The target was a PRC-barrel domain-containing protein from Flavobacterium, possibly a single domain of it, and the binder was an antibody Fv. The structures and binding changes that follow were computed by a model, not measured.

Target sequence: MKLDKTKIIYEKWEQLSNKKVKLLLKDGSEKIGNIESFTHGTNSFIEYWILNKTNKPFNLLIEDGEWIKSSDLLEIYFYEDHSIIIL

Starting antibody: VH: QVQLKESGPGLVAPSQSLSITCTVSGFSIDPRSANWVRQPPEKGLEWLGMIRGLGRTYYNSALKSRLSITKDNSKSQVFLKMNSLQTDDTARYYCAMGPSRDKKLYWGQGTLVTVSA VL: NIMMTQSPSSLAVSAGEKVTMSCKSSQSLYDDDYGKNMLAWYQQKPGQSPKLLIYWASDRYSGVPDRFTGSGSGTDFTLTINSVQTEDLAVYYCHQAYEGGTFGGGTKLEIK

Predicted structure:
Amino acid sequence: MKLDKTKIIYEKWEQLSNKKVKLLLKDGSEKIGNIESFTHGTNSFIEYWILNKTNKPFNLLIEDGEWIKSSDLLEIYFYEDHSIIIL
Amino acid sequence: QVQLKESGPGLVAPSQSLSITCTVSGFSIDPRSANWVRQPPEKGLEWLGMIRGLGRTYYNSALKSRLSITKDNSKSQVFLKMNSLQTDDTARYYCAMGPSRDKKLYWGQGTLVTVSA
Amino acid sequence: NIMMTQSPSSLAVSAGEKVTMSCKSSQSLYDDDYGKNMLAWYQQKPGQSPKLLIYWASDRYSGVPDRFTGSGSGTDFTLTINSVQTEDLAVYYCHQAYEGGTFGGGTKLEIK
């Protein structure tokens, strides 16, 4: 069985909450933002990563959260401590 | 079909605590912010607080010492607890779910809580 | 909390008339990261839950008629109803989402 790295990451989610990250995607693109939330899936514990591009919490407004699928994600870089998680 | 249903005690004595549950069906609450808003009879709306998708909470500063918002994603429930109730806490209490990919915002019908001796 | 002041507290107009109501915040609601004002307008008809009309100060929510127009920026915001219909009888609230949340006191619209 392959290790589901997203479950390991989720188990430490409080350490990741509101952290500024850079996501490197398989298509070579990069997405920068703060981790707002996750969704769960059947093939991985975290199916989507939801980025907030602002310092403000999502609220009763219609917000531009960006949804990144875990299967499209290569690497997460954390700006605060310069650590990297490779998926 | 989407439903938000607030369930609360109806009548509460002064100095007691209020607990209200918002039960959600029709979508996952995981990614959404959840908000509590109250409205005293014939008065305006008052935002109480919110819980973000990863559990961080924000509260109305005037009420912060008396409020606690939590949720249980597996049960699709959001909880409001308010301590030290007084008669001016009598209000209709609403839960509201912030948007997700669907760009939709959802409000419950609210539940009336009366604080009376 | 950011203070939100709405005016007038109530008004009455005839159907077909233009209505303007004001919402002022105690500090700017403009968010540099999004380039948008974090201000919403809600409509609450008698006996109903609040319904979102306008978000980001000027964007209409899904299904909202184009007679509803939001404008303004920073600390001064306006909701305009260009040709009031009888079904527009409601209280209108502004709501800031810049820091926590605050509703204004509401403007009650009556139709003569």
């Amino acid at each position: 069985m392959k290790l589901d790295k997203t479950k390991i990451i989720y188990e430490k989610w409080e350490q990741l909450s509101n952290k500024k990250v850079k996501l490197l995607l398989k298509d070579g693109s990069e997405k920068i933002g703060n981790i707002e939330s996750f969704t769960h899936g059947t093939n991985s514990f975290i199916e989507y990563w939801i980025l907030n591009k602002t310092n403000k919490p999502f609220n009763l407004l219609i917000e531009d959260g960006e949804w990144i699928k875990s299967s499209d994600l290569l690497e997460i870089y954390f700006y605060e401590d310069h650590s990297i998680i490779i998926l | 079909q989407v439903q938000l249903k607030e369930s609360g005690p109806g009548l509460v004595a002064p100095s007691q605590s209020l607990s209200i549950t918002c039960t959600v069906s029709g979508f996952s609450i995981d990614p959404r912010s959840a908000n509590w808003v109250r409205q005293p009879p014939e008065k305006g709306l008052e935002w109480l607080g919110m819980i973000r998708g990863l559990g961080r909470t924000y509260y109305n500063s005037a009420l912060k010492s008396r409020l606690s918002i939590t949720k249980d994603n597996s049960k699709s429930q959001v909880f409001l607890k308010m301590n030290s109730l007084q008669t001016d806490d009598t209000a209709r209490y609403y839960c509201a779910m912030g948007p997700s990919r669907d760009k939709k915002l959802y409000w419950g019908q609210g539940t009336l809580v009366t604080v009376s001796a | 909390n950011i203070m939100m002041t709405q005016s007038p507290s109530s008004l009455a107009v005839s159907a077909g008339e233009k209505v303007t109501m004001s919402c002022k915040s105690s500090q700017s609601l403009y968010d540099d990261d999004y380039g948008k004002n974090m201000l919403a307008w809600y409509q609450q008809k008698p006996g109903q839950s609040p319904k979102l009309l306008i978000y980001w100060a000027s964007d209409r929510y899904s299904g909202v008629p184009d007679r509803f127009t939001g404008s303004g920026s920073g600390t001064d915001f306006t909701l305009t109803i260009n040709s009031v219909q009888t079904e527009d009888l409601a209280v209108y609230y502004c709501h800031q989402a810049y820091e926590g949340g605050t509703f204004g006191g509401g403007t009650k619209l009556e139709i003569k």

The site spanned a target strand around E36, the nearby helical residue W13, and a loop running through K56, P57, L60, L61 and I62. Antibody positions and mutations are labelled VH or VL and numbered sequentially along each chain, and unlabelled residues belong to the target. Each round modified the best design so far, called the baseline.

Round 1 tried VH N35S in CDR-H1, where the asparagine rested against L60. The predicted interface was likely equal to the baseline's, so the mutation was dropped. Serine kept that contact and hydrogen-bonded to N59, without evident benefit.

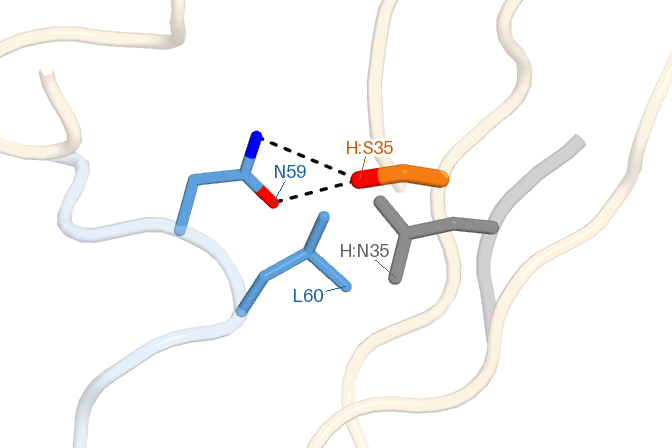
VH N35S beside N59 and L60, with the old side chain gray, the new one orange and target residues blue. Throughout, dashed lines are the polar contacts of just the one model drawn; the discussion ignores those that don't recur across predictions.

In round 2, VH L54V shortened a CDR-H2 leucine that touched W13, S17 and I35 through F38. Predicted binding was, tentatively, unchanged. Valine reached only S37 and F38, but a new hydrogen bond from VH R56 to N18 may have compensated.

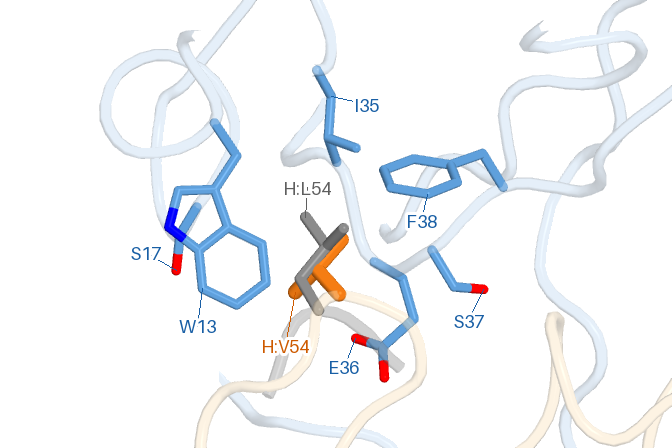
VH L54V near W13, S17 and I35 through F38.

Round 3 made VL Y55R at a framework tyrosine lying against I62. The computed call was no change. Arginine formed a salt bridge with E63, apparently an even trade for the hydrophobic contact.

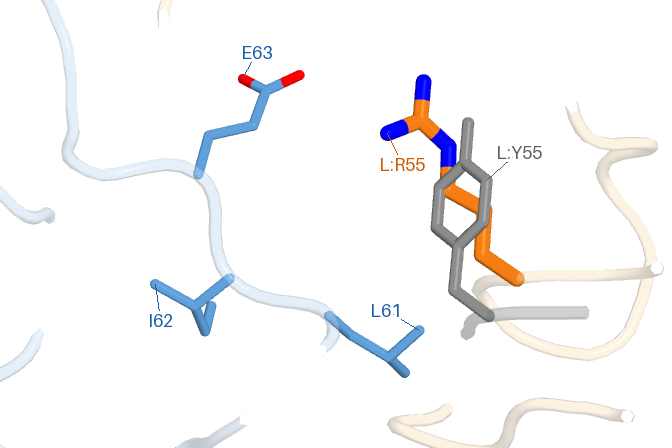
VL Y55R with L61, I62 and E63.

Round 4 combined VH P31A/R101L with VL A40R/Y61I. VH R101 had leaned on W67 and VL Y61 on I62, while the other two only grazed the target. The modelled interface was likely far worse than the baseline's. No reliable pose emerged, so contacts could not explain the loss.

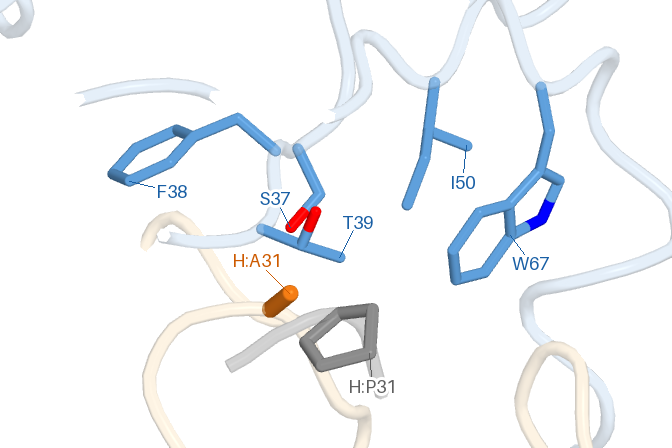
VH P31A near S37, F38, I50 and W67.

Round 5 introduced VH S33G/L54W/P99K/L105N. VH S33 had no steady partner, VH L54 lay across W13 and the strand, VH P99 touched L61 and I62, and VH L105 met L60. Predicted binding was, tentatively, reduced. The pose was uncertain, though putting polar groups beside the hydrophobic loop may have been costly.

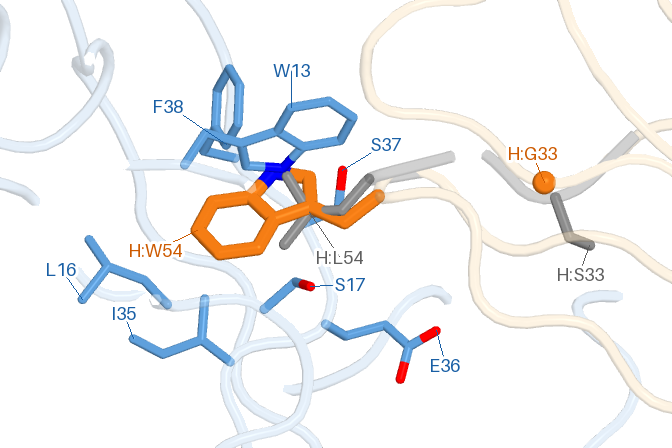
VH L54W and VH S33G with W13, S17 and I35 through F38.

Round 6 joined VH R52N/R101L/D102N to VL M38L. VH R52 had a salt bridge with E36, VH R101 touched W67, VH D102 had no stable contact, and VL M38 met L61. The predicted call was a loss. The salt bridge became a neutral hydrogen bond, and VL L38 only brushed the loop. Either could have contributed.

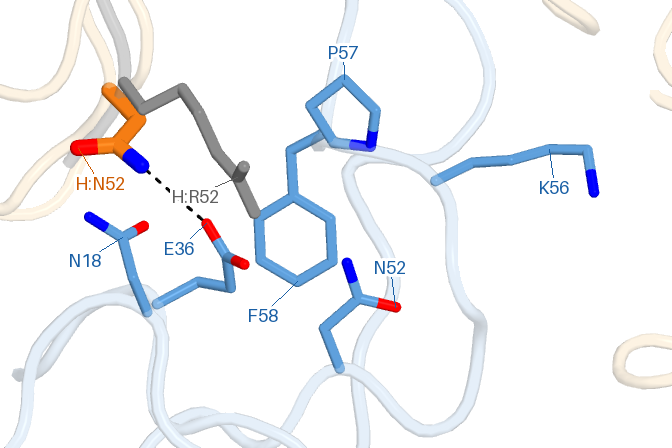
VH R52N near E36, N52 and P57.

Round 7 placed VH N35F at the asparagine beside L60. The computed interface was likely on a par with the baseline's. Phenylalanine merely skimmed N59, and VL G100 lost its backbone hydrogen bond there, suggesting that neither original contact was essential in this pose.

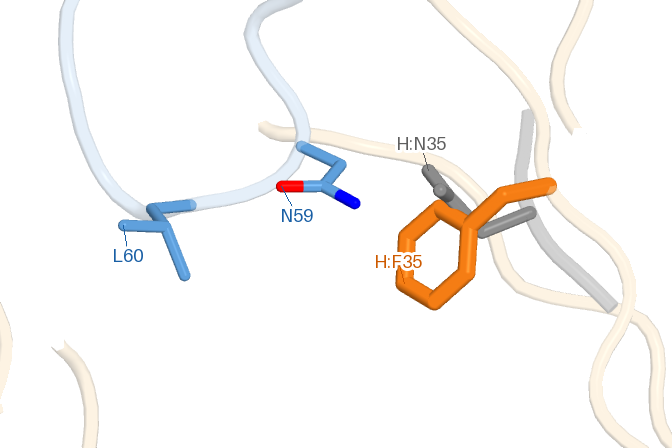
VH N35F beside N59 and L60.

Round 8 changed CDR-H3 with VH G98N/P99W. The glycine had no consistent contact, and the proline sat against L61 and I62. Predicted binding was, tentatively, improved, and the pair entered the baseline. VH N98 hydrogen-bonded to the L61 backbone and VH W99 rested on T39, while the VH framework reached N59 and L60. The pair probably reseated the antibody, though their separate contributions were unknown.

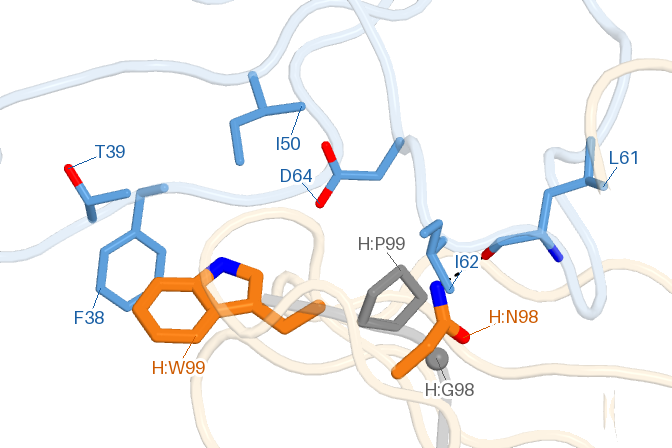
VH G98N/P99W near F38, T39, L61 and I62, with the old binder laid onto the new pose.

Round 9 tested VH N35I/R101M. By then the asparagine hydrogen-bonded to the L60 backbone, and the arginine lay on T39 and W67. The modelled call was a loss. Methionine kept both contacts, but isoleucine shifted to L61 without the hydrogen bond, and VH R56 lost bonds to N34 and N55. A thinner polar network was a plausible cause.

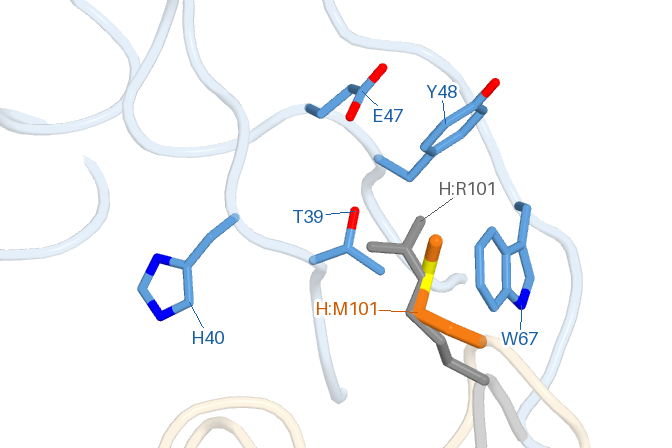
VH R101M with T39, H40, E47 and W67.

In round 10, VH L105V trimmed a CDR-H3 leucine that now scarcely reached L60 and I62. The predicted interface was likely better than the baseline's, and the mutation was kept. Valine settled against L60, and VH N98 added hydrogen bonds to the F58 and L60 backbone. The smaller side chain probably let the target loop sit closer.

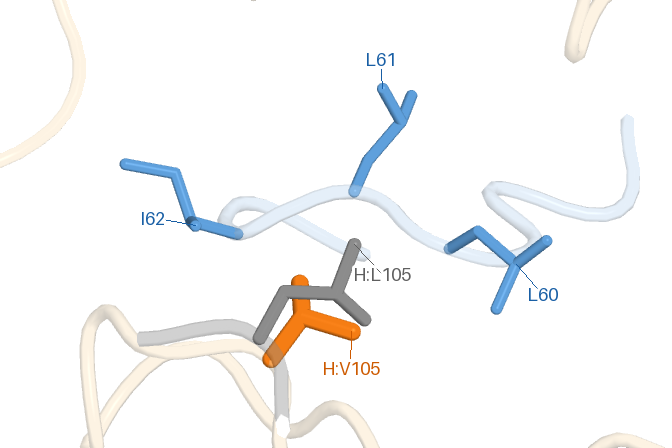
VH L105V beside L60, L61 and I62.

Round 11 tried VH R52K/R101G. VH R52 formed salt bridges with E36 and D64, while VH R101 touched T39 and W67, bonded to the H40 backbone and paired with E47. Computed binding was, tentatively, reduced. Lysine bridged E36 and E63 and bonded to the P57 backbone, but glycine gave up nearly all its predecessor's contacts, which may explain the decline.

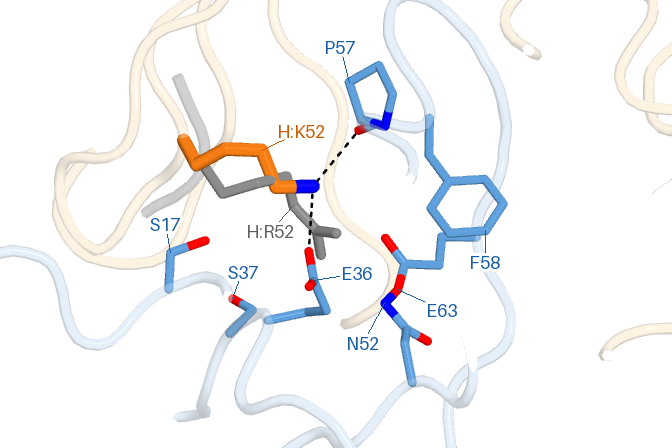
VH R52K with E36, P57 and E63.

Round 12 paired VH R52K, again at the arginine bridging E36 and D64, with VL G101A, at a CDR-L3 glycine grazing P57 and N59. The predicted call was a large loss. Lysine behaved much as before, but VH Y58 lost its bond to N52 and VH N98 its bond to L60. Alanine may have distorted CDR-L3, although neither mutation was tested alone.

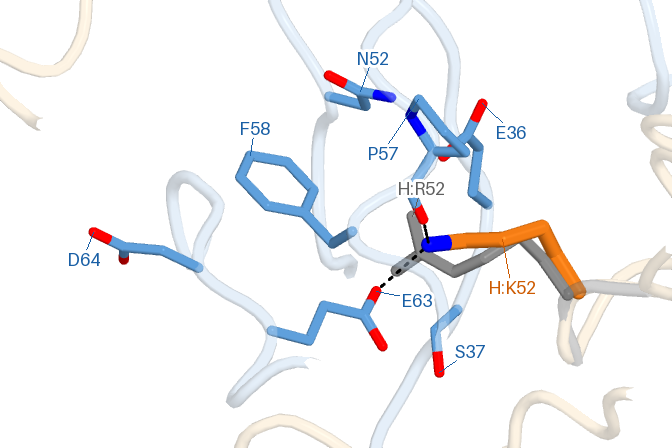
VH R52K near E36, P57, E63 and D64.

Round 13 isolated VH R101G, removing the side chain that engaged T39, H40, E47 and W67. The modelled interface was likely worse than the baseline's. Only a faint touch on W67 remained, suggesting that the arginine's contacts mattered in this background.

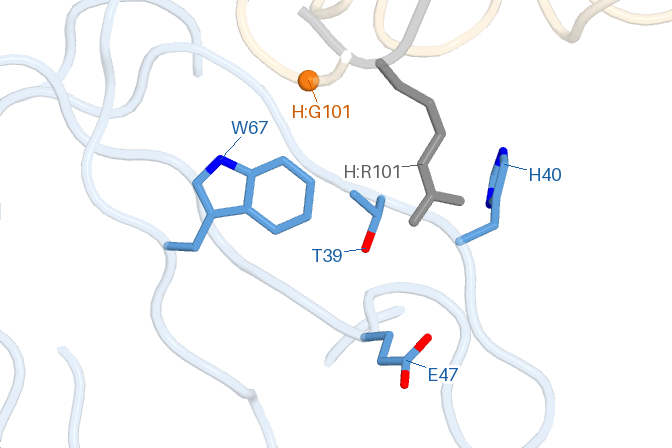
VH R101G with T39, H40, E47 and W67.

Round 14 combined VH R52K/R101G, at the two arginines paired with target acids, with VL M38F/E99D. VL M38 lay on K56 and F58, and VL E99 barely reached P57. Predicted binding was, tentatively, improved, and all four mutations joined the baseline. Lysine held E36 and the P57 backbone, glycine and aspartate made little or no contact, and phenylalanine kept the methionine's partners. Since the VH pair alone had lost in round 11, one or both VL mutations evidently tipped the balance. An aromatic ring might suit F58 better, but the contacts did not settle this.

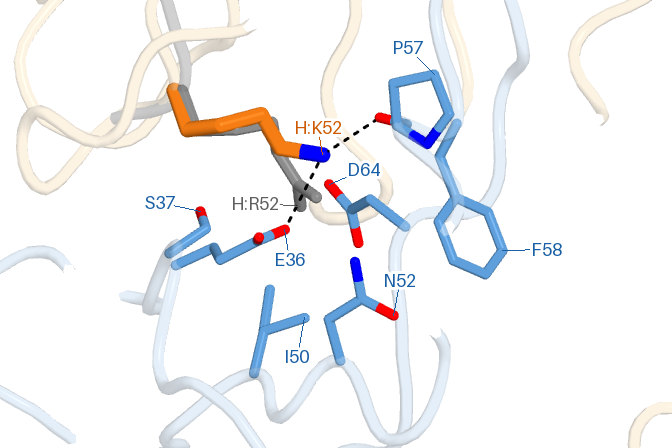
VH R52K near E36, P57 and D64.

Round 15 made VH R56T/T57Y/N98M with VL W56F. VH R56 engaged N18, N34 and E36, VH T57 brushed N18, VH N98 bonded to the loop backbone, and VL W56 covered F58 and L61 while bonding to E63. The computed call was a large loss. VH T56 and VH Y57 found no steady partners. VH M98 and VL F56 still packed but lacked the hydrogen bonds, so packing alone was apparently insufficient.

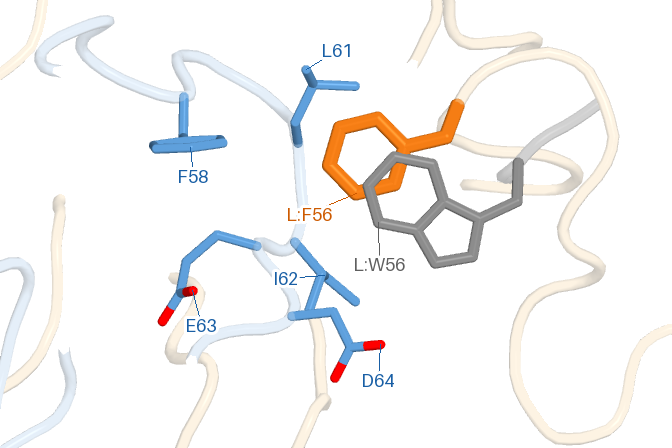
VL W56F with F58, L61 and E63.

In round 16, VL D31G removed a CDR-L1 aspartate that formed a salt bridge with K56. The predicted interface was likely equal to the baseline's, and the aspartate stayed. In the variant, VL D33 took over the bridge, probably masking its removal.

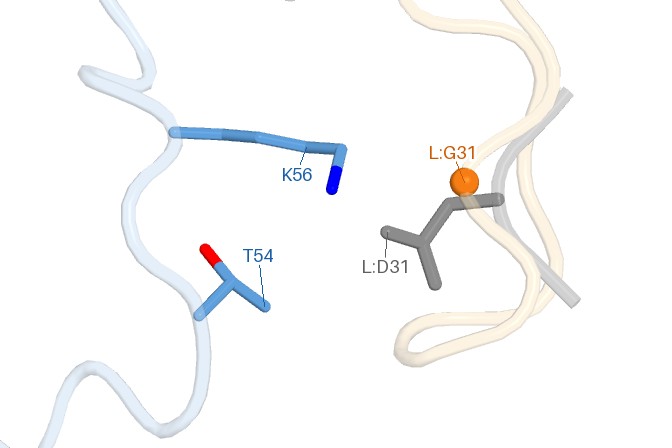
VL D31G beside T54 and K56.

Round 17 combined VH P31A/K52F/Y58D with VL Y98W. VH P31 touched S37 and F38, VH K52 paired with E36, VH Y58 bonded to E36 and N52 and lay on P57, and VL Y98 met K56. Modelled binding was, tentatively, much reduced. Alanine and tryptophan preserved their contacts, but phenylalanine could not form the salt bridge and aspartate hardly reached P57. Stripping E36 of two polar partners while adding a nearby negative charge was the likeliest cause.

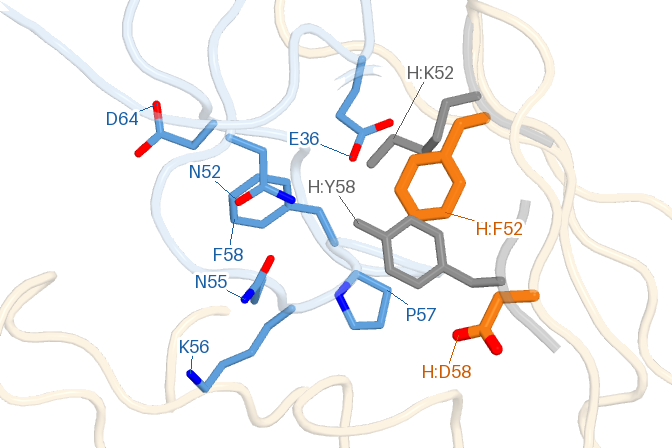
VH K52F/Y58D near E36, N52 and P57.

The best design was therefore that of round 14, carrying VH R52K/G98N/P99W/R101G/L105V and VL M38F/E99D. It was predicted to bind far better than the starting antibody, with a confidently modelled interface.

Final antibody: VH: QVQLKESGPGLVAPSQSLSITCTVSGFSIDPRSANWVRQPPEKGLEWLGMIKGLGRTYYNSALKSRLSITKDNSKSQVFLKMNSLQTDDTARYYCAMNWSGDKKVYWGQGTLVTVSA VL: NIMMTQSPSSLAVSAGEKVTMSCKSSQSLYDDDYGKNFLAWYQQKPGQSPKLLIYWASDRYSGVPDRFTGSGSGTDFTLTINSVQTEDLAVYYCHQAYDGGTFGGGTKLEIK

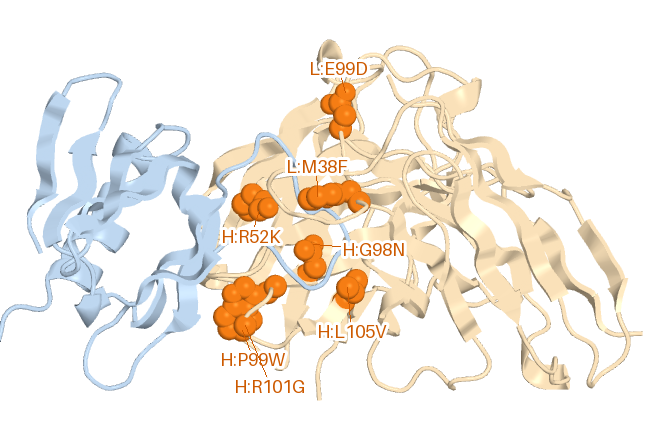
The final complex, with the target pale blue, the binder pale orange and side chains that differ from the start as orange spheres.

For this target, the predictions favored positive charge and hydrogen-bond donors around E36, supplied by arginine or lysine at VH 52, arginine at VH 56 and tyrosine at VH 58. Along the loop from F58 to I62, they favored an asparagine at VH 98 to bond with the backbone and a compact hydrophobic residue at VH 105. Aromatic residues lined that loop, including VH W47, VL F38, VL Y55 and VL W56, while VH W99 and VH L54 covered the strand. K56 appeared content with either of two nearby aspartates.

The predictions argued against mutation sets that neutralized the partners of E36, placed an acid beside it, or traded hydrogen bonds to the loop for packing alone. They also cautioned against enlarging VL G101 alongside VH R52K, and against removing VH R101 without the accompanying VL changes. Because most of these lessons came from combined mutations, they applied more firmly to the sets than to any single residue.